# Reading the interface between a minibinder and TFB5

The binder covers a surface made mostly of β-strands: the target's exposed N-terminal strand and a neighbouring hydrophobic patch bordered by acidic side chains. That target is TFB5, a subunit of the general transcription and DNA repair factor IIH.

Target sequence: MVNVLKGVLVECDPTVKQYLLHLDETNALGQKFVIEDLDDQHVFVTAEIKDTLMKKIDAMMEQLSYSSSDKQETK

Starting minibinder, 92 residues: PLLLIREFRRAMERVLAAGERDPDQWYMVQAIYGDPYDERKRLRVQVFSDPATGDMIIKIIKGGRVSVRRYKARSYEDMIRIAMRSLMRALN

Here is the predicted structure of the unmutated complex.
Amino acid sequence: MVNVLKGVLVECDPTVKQYLLHLDETNALGQKFVIEDLDDQHVFVTAEIKDTLMKKIDAMMEQLSYSSSDKQETK
Amino acid sequence: PLLLIREFRRAMERVLAAGERDPDQWYMVQAIYGDPYDERKRLRVQVFSDPATGDMIIKIIKGGRVSVRRYKARSYEDMIRIAMRSLMRALN
Repeated sequence: MVNVLKGVLVECDPTVKQYLLHLDETNALGQKFVIEDLDDQHVFVTAEIKDTLMKKIDAMMEQLSYSSSDKQETK
Repeated sequence: PLLLIREFRRAMERVLAAGERDPDQWYMVQAIYGDPYDERKRLRVQVFSDPATGDMIIKIIKGGRVSVRRYKARSYEDMIRIAMRSLMRALN
């Protein structure tokens, strides 16, 4: 059996990838969009979700950068 | 496995033709061979490719074992050659 699918390869760090998998599992975007989980930094998704997903990733990337910069380690 | 090999080659050729018309897309071509209900008796070869750049990722799932390799093809012919070589090796 041979299948062909059209999509987008998303490259992101493992934390962001787990967020995307969570969105898919919970149907948070109103549709399933993950086609294949390739490795800890790559996931193949439907082409139609690309713009929505990029906005979500950009927002999360900003939060992660802010959180990392704002870590409090005082003795 | 001759029918699977022929269908897989045709699918790769269609992807490359589609990539000429819509170059901003990645494509997955998947070949499944063996028992569709028993992973231990199943082979899955997944070729993820961007025809515009020649970037390829090939994931082979054989009896529960998974390998992922990255390639950079120099031409459409090379993309087909890499994909077919991977399928033939997996079928061995």

Every structure and outcome here is computed, and none comes from a binding measurement. Each variant is compared with the parent sequence, meaning the best design up to that point.

## 1. Q25->I

Is Q25->I, in a binder loop, predicted to strengthen or weaken the complex?

Result: It strengthens the modelled complex and is carried forward. Both side chains lie against target K6, and isoleucine may better suit that lysine's hydrocarbon stem. The cause could also lie elsewhere: binder D24 gains a salt bridge to target K50, while binder D22, M28 and K59 lose links to target K6, I35 and E36, respectively.

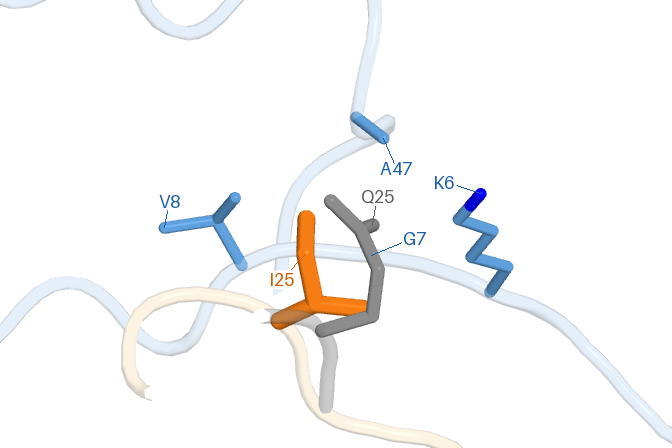
Q25->I, with the old side chain gray, the new one orange, and target K6, G7, V8 and A47 blue. The close-ups each come from a single predicted structure, whose polar contacts are dashed; a bond that most other predictions lack is treated as absent in the text.

## 2. K59->N

With K59->N, in strand 3, is the binder expected to become less sticky?

Result: No, it is predicted to be about as sticky. Asparagine gives up lysine's hydrogen bond to the backbone of target D37 and only grazes target L38. That bond seems to matter little in this parent sequence, which is retained.

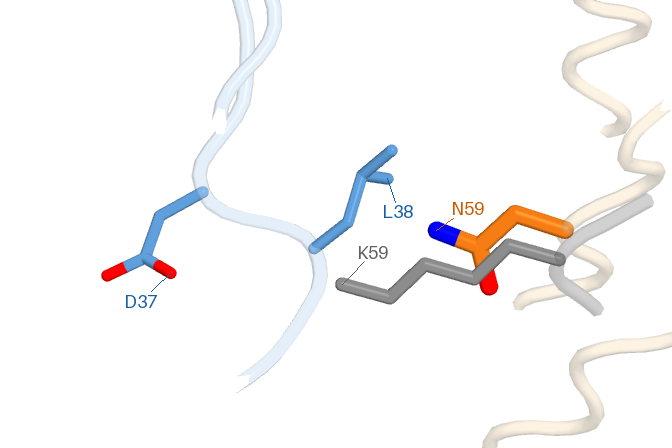
K59->N beside target D37 and L38.

## 3. K59->Y

Is K59->Y, at the same site, predicted to bind less well than the parent sequence?

Result: No, comparable binding is predicted. Tyrosine trades the bond to target D37 for packing on target L38 and a hydrogen bond to target D39. Contacts elsewhere both form and break, so the changes may cancel.

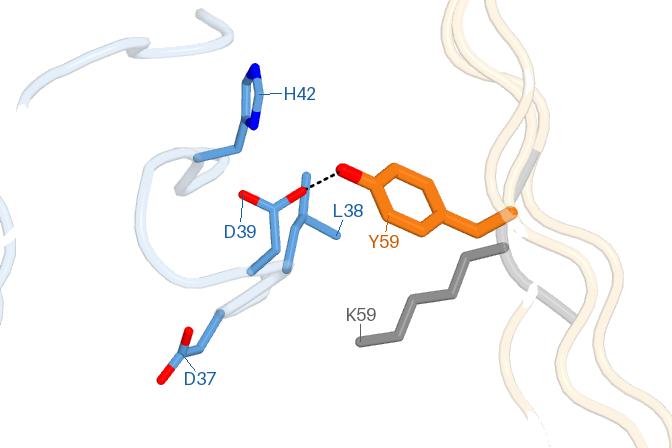
K59->Y with target D37, L38, D39 and H42.

## 4. V29->L

Does V29->L, in strand 1, give better predicted affinity than the parent sequence has?

Result: No, predicted affinity is about equal. Valine rests on target V4, whereas leucine only brushes target V2, N3 and V4. New contacts, including binder V15 against target V4, may compensate.

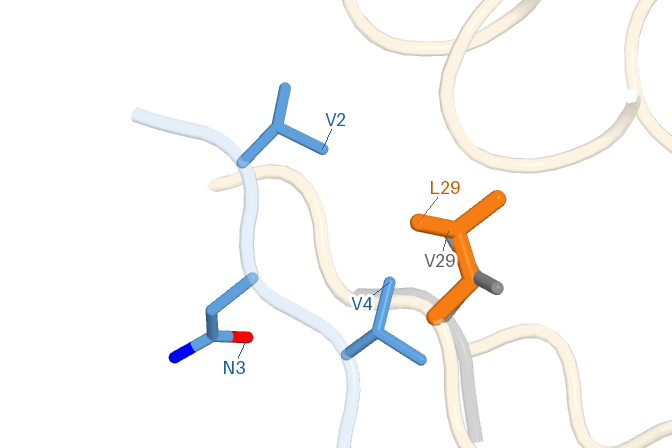
V29->L alongside target V2, N3 and V4.

## 5. D22->Y

Does the loop edit D22->Y strengthen or weaken the modelled complex?

Result: It is predicted to weaken it. Neither this parent's aspartate nor the tyrosine touches the target consistently, and the variant even gains contacts elsewhere. The contacts do not explain the loss.

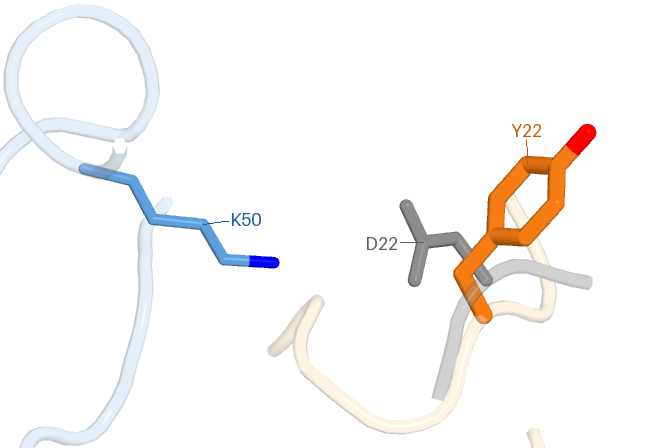
D22->Y shown with target K50.

## 6. L4->F

Does L4->F, in helix 1, make the modelled binder less sticky?

Result: No, its predicted hold is much the same. Leucine sits against target M1, while phenylalanine settles on target V2 and binder F8 loses its contact there. This looks like a reshuffling of hydrophobic contacts without net benefit.

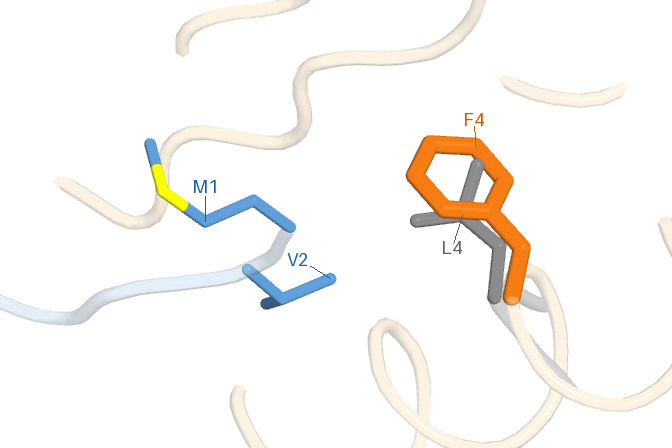
L4->F near target M1 and V2.

## 7. D24->E

Should we expect the loop variant D24->E to bind less well than the parent sequence?

Result: No, similar binding is expected. The longer glutamate loses aspartate's packing against target K50 but keeps the salt bridge, suggesting that either acid can serve.

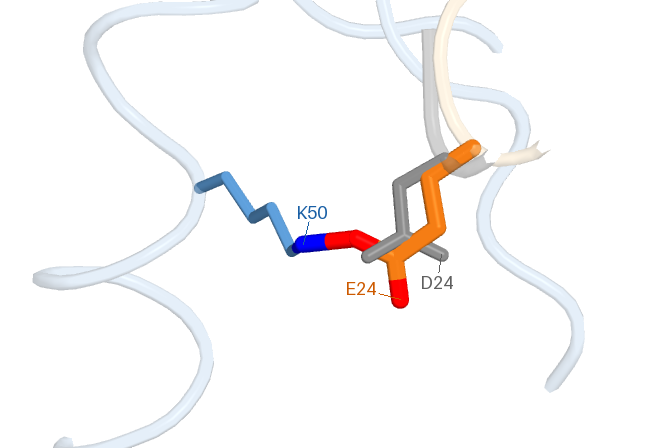
D24->E opposite target K50.

## 8. M28->Y

Does M28->Y, in strand 1, improve computed affinity?

Result: No, computed affinity is poorer. Both residues form a backbone hydrogen bond with target L5 and nestle against target L5 and F44, but binder E7 and F8 now lose touch with target V2. The rigid ring may fit less easily than flexible methionine, disturbing how the helix sits.

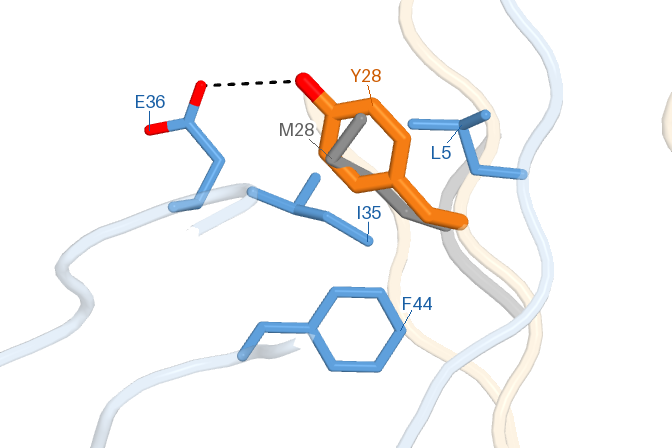
M28->Y among target L5, I35, E36 and F44.

## 9. A31->G

Is the complex predicted to be stronger or weaker with A31->G, in strand 1?

Result: Neither, by prediction. Alanine hardly reaches target M1, and glycine only skims target M1 and V2. Some contacts shift elsewhere, but the methyl group appears dispensable.

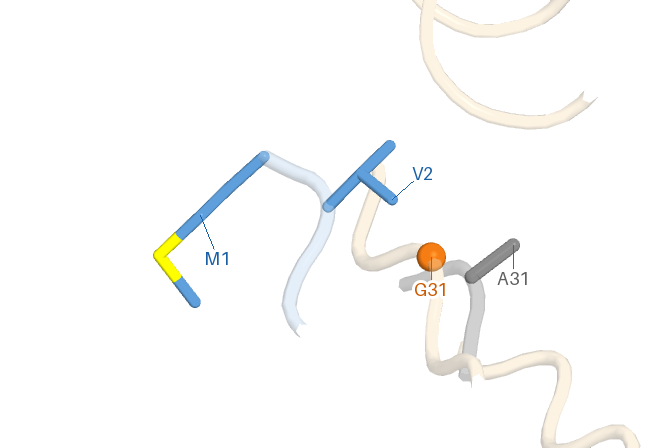
A31->G next to target M1 and V2.

## 10. V29->N

With V29->N, in strand 1, is the binder expected to lose stickiness?

Result: No, it is modelled as about equally sticky. Polar asparagine lies against target V4 as valine does, and binder E20 gains a salt bridge to target K6. Together with the leucine variant, this suggests a tolerant position.

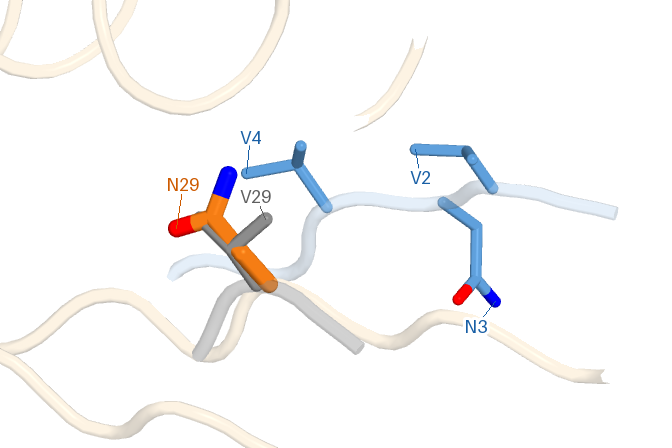
V29->N facing target V2, N3 and V4.

## 11. F8->Y

Would one anticipate poorer predicted binding from F8->Y, in helix 1?

Result: No, the prediction is comparable binding. Phenylalanine leans on target V2, which tyrosine scarcely touches. Either that contact is minor, or a regained salt bridge from binder K59 to target E36 offsets it.

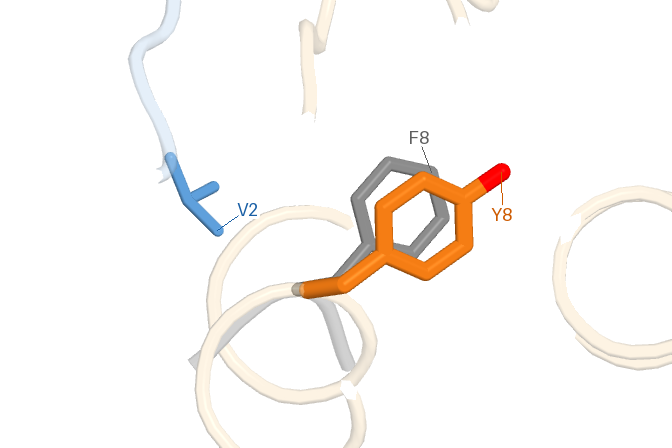
F8->Y beside target V2.

## 12. Q46->M

Does Q46->M, in strand 2, give better predicted affinity than the parent sequence has?

Result: Yes, predicted affinity is better, and the edit joins Q25->I in the parent sequence. Methionine forfeits glutamine's hydrogen bond to target E36 but still lies against it. Binder M28, I57 and K59 gain packing on target I35, L9 and E36, respectively. A flexible nonpolar chain may help this part of the sheet settle onto the target, outweighing the lost bond.

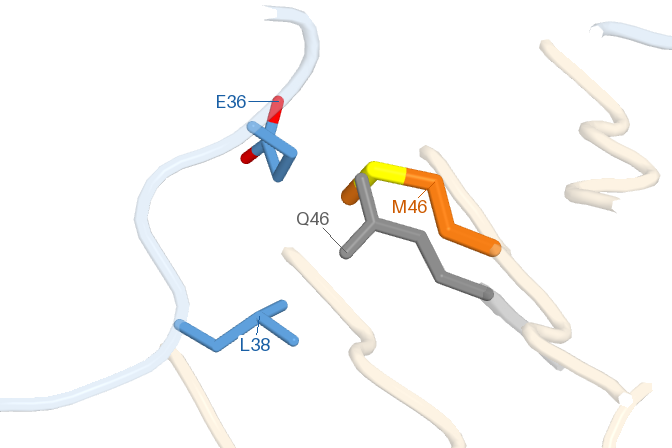
Q46->M with target E36 and L38.

## 13. Q30->N

Does Q30->N, in strand 1, strengthen or weaken the computed complex?

Result: It is predicted to do neither. The shorter amide preserves both the backbone pairing and the additional hydrogen bond with target N3, which probably explains why little changes.

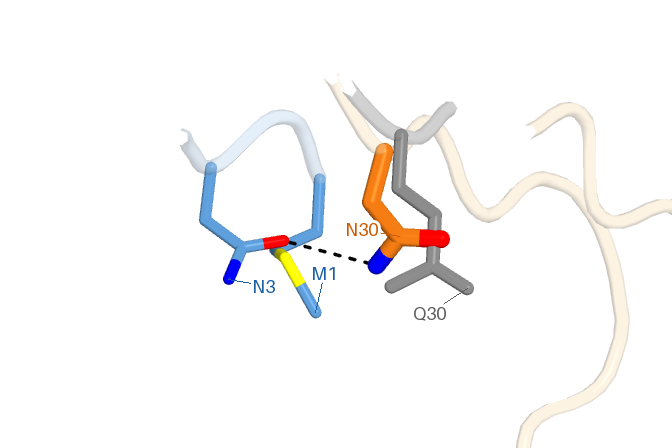
Q30->N near target M1 and N3.

## 14. R70->T

Is the binder predicted to be less sticky with R70->T, in strand 4?

Result: No, its expected hold is about the same. Arginine forms a salt bridge with target D39 and a hydrogen bond with target H42, and threonine keeps neither. Competition from water may limit their worth, or new contacts from binder E20 and K59 may compensate.

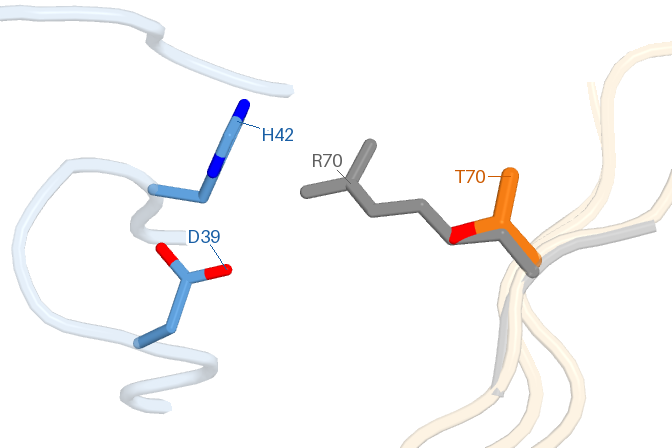
R70->T with target D39 and H42.

## 15. E7->K

Is E7->K, in helix 1, predicted to bind less well than the parent sequence?

Result: No, comparable binding is expected. Both side chains rest on target V2 despite their opposite charges, so the contact probably relies on their hydrocarbon portions.

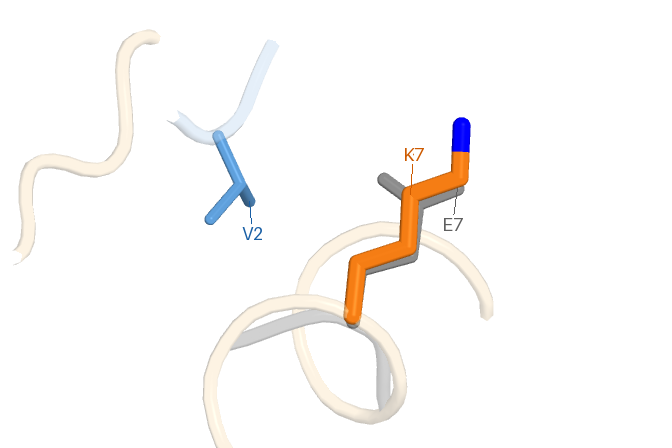
E7->K next to target V2.

## 16. F48->G

Does F48->G, in strand 2, raise predicted affinity?

Result: No, predicted affinity is far poorer. Phenylalanine presses against target E36, L38 and F44, whereas glycine makes no lasting contact, and binder M28 also loses target I35. Removing the ring likely leaves a hollow over the hydrophobic patch.

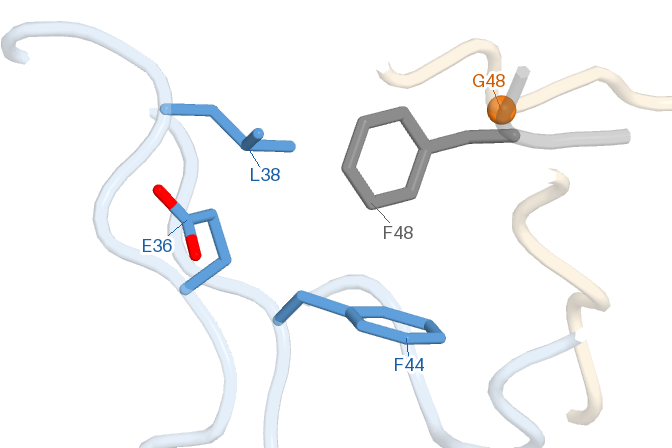
F48->G opposite target E36, L38 and F44.

## 17. Y27->V

Is Y27->V, in strand 1, expected to strengthen or weaken the complex?

Result: It weakens the predicted complex. Tyrosine lies along target K6, while valine only grazes target V4, L5, K6 and F44. A broad ring can cover a lysine's stem, and valine is probably too short to do so.

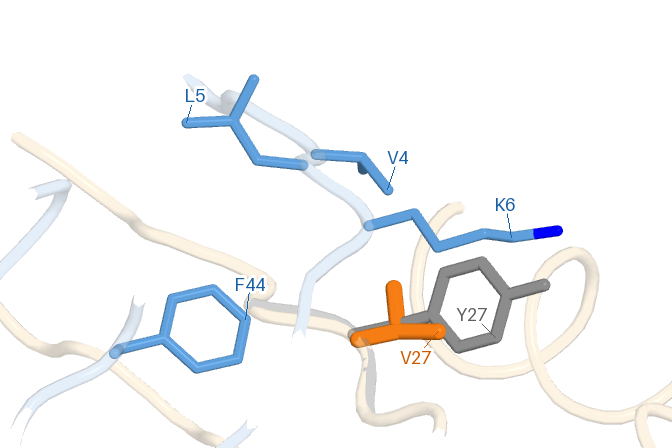
Y27->V with target V4, L5, K6 and F44.

## 18. F48->Y

With F48->Y, in strand 2, does the modelled binder become less sticky?

Result: Yes, it is predicted to be far less sticky. The ring still meets target E36, L38 and F44, but binder M28 and I57 lose their packing on target I35 and L9. The added hydroxyl may be costly to bury or may crowd the interface. Alongside the glycine variant, this suggests a need for snug, nonpolar bulk.

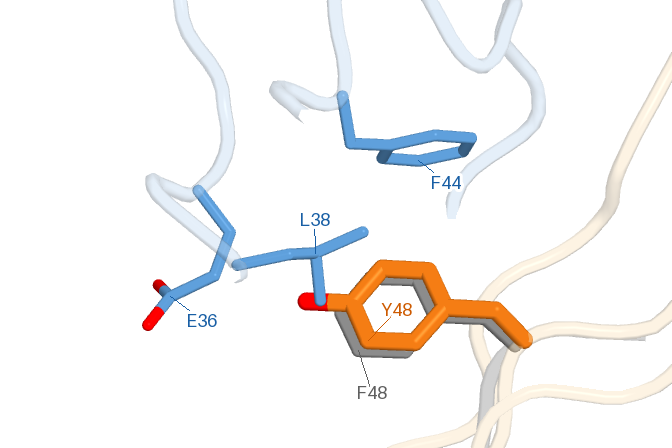
F48->Y against target E36, L38 and F44.

## 19. K59->N

Is K59->N, in strand 3, expected to bind less well than the parent sequence, which now carries M46?

Result: Yes, the predicted binding is weaker. Here lysine packs against target E36 and forms a salt bridge with it, besides bonding to the backbone of target D37. Asparagine merely brushes target E36 and L38. In variant 2 there were no E36 contacts for this position to lose, which may be why the same edit is neutral there.

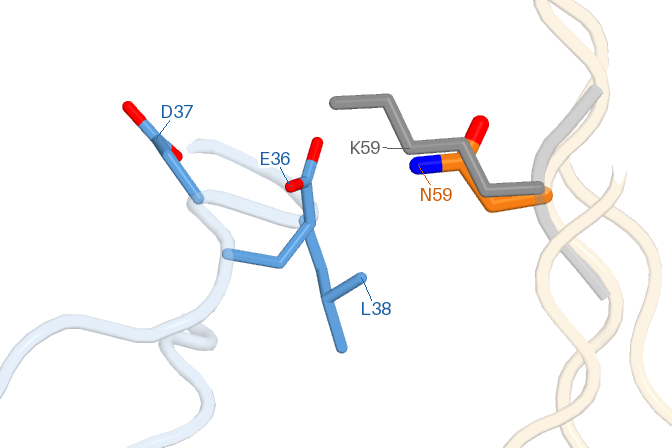
K59->N beside target E36, D37 and L38.

## What this target wants

The best design overall carries Q25->I and Q46->M, and is predicted to bind far better than the starting design.

Final sequence: PLLLIREFRRAMERVLAAGERDPDIWYMVQAIYGDPYDERKRLRVMVFSDPATGDMIIKIIKGGRVSVRRYKARSYEDMIRIAMRSLMRALN

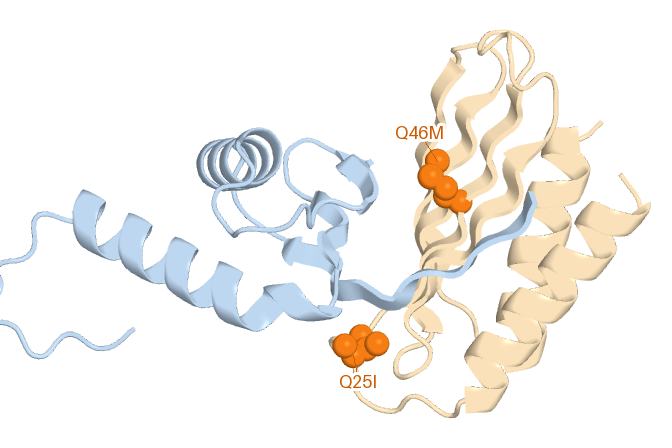
The final complex, with the target pale blue, the binder pale orange, and the changed side chains I25 and M46 as orange spheres.

In the confidently modelled interface, binder W26, M28, Q30 and I32 pair through their backbones with the target's N-terminal strand. Around that pairing, the predictions favor nonpolar I25 and aromatic Y27 against target K6, and flexible M28 against target L5, I35 and F44. Binder W26 and I57 also cover the hydrophobic patch, though neither is varied.

Around target E36, L38 and F44, the predictions favor phenylalanine at binder position 48 above all. They also favor methionine at 46 and, in its company, a long, positively charged lysine at 59. Binder positions 4, 7, 8, 24, 29, 30, 31 and 70 tolerate the replacements tried, without predicted gain.

The predictions argue against removing the ring of binder F48 or adding a hydroxyl to it, placing tyrosine at 22 or 28, shrinking Y27 to valine, or swapping K59 for asparagine once it engages target E36.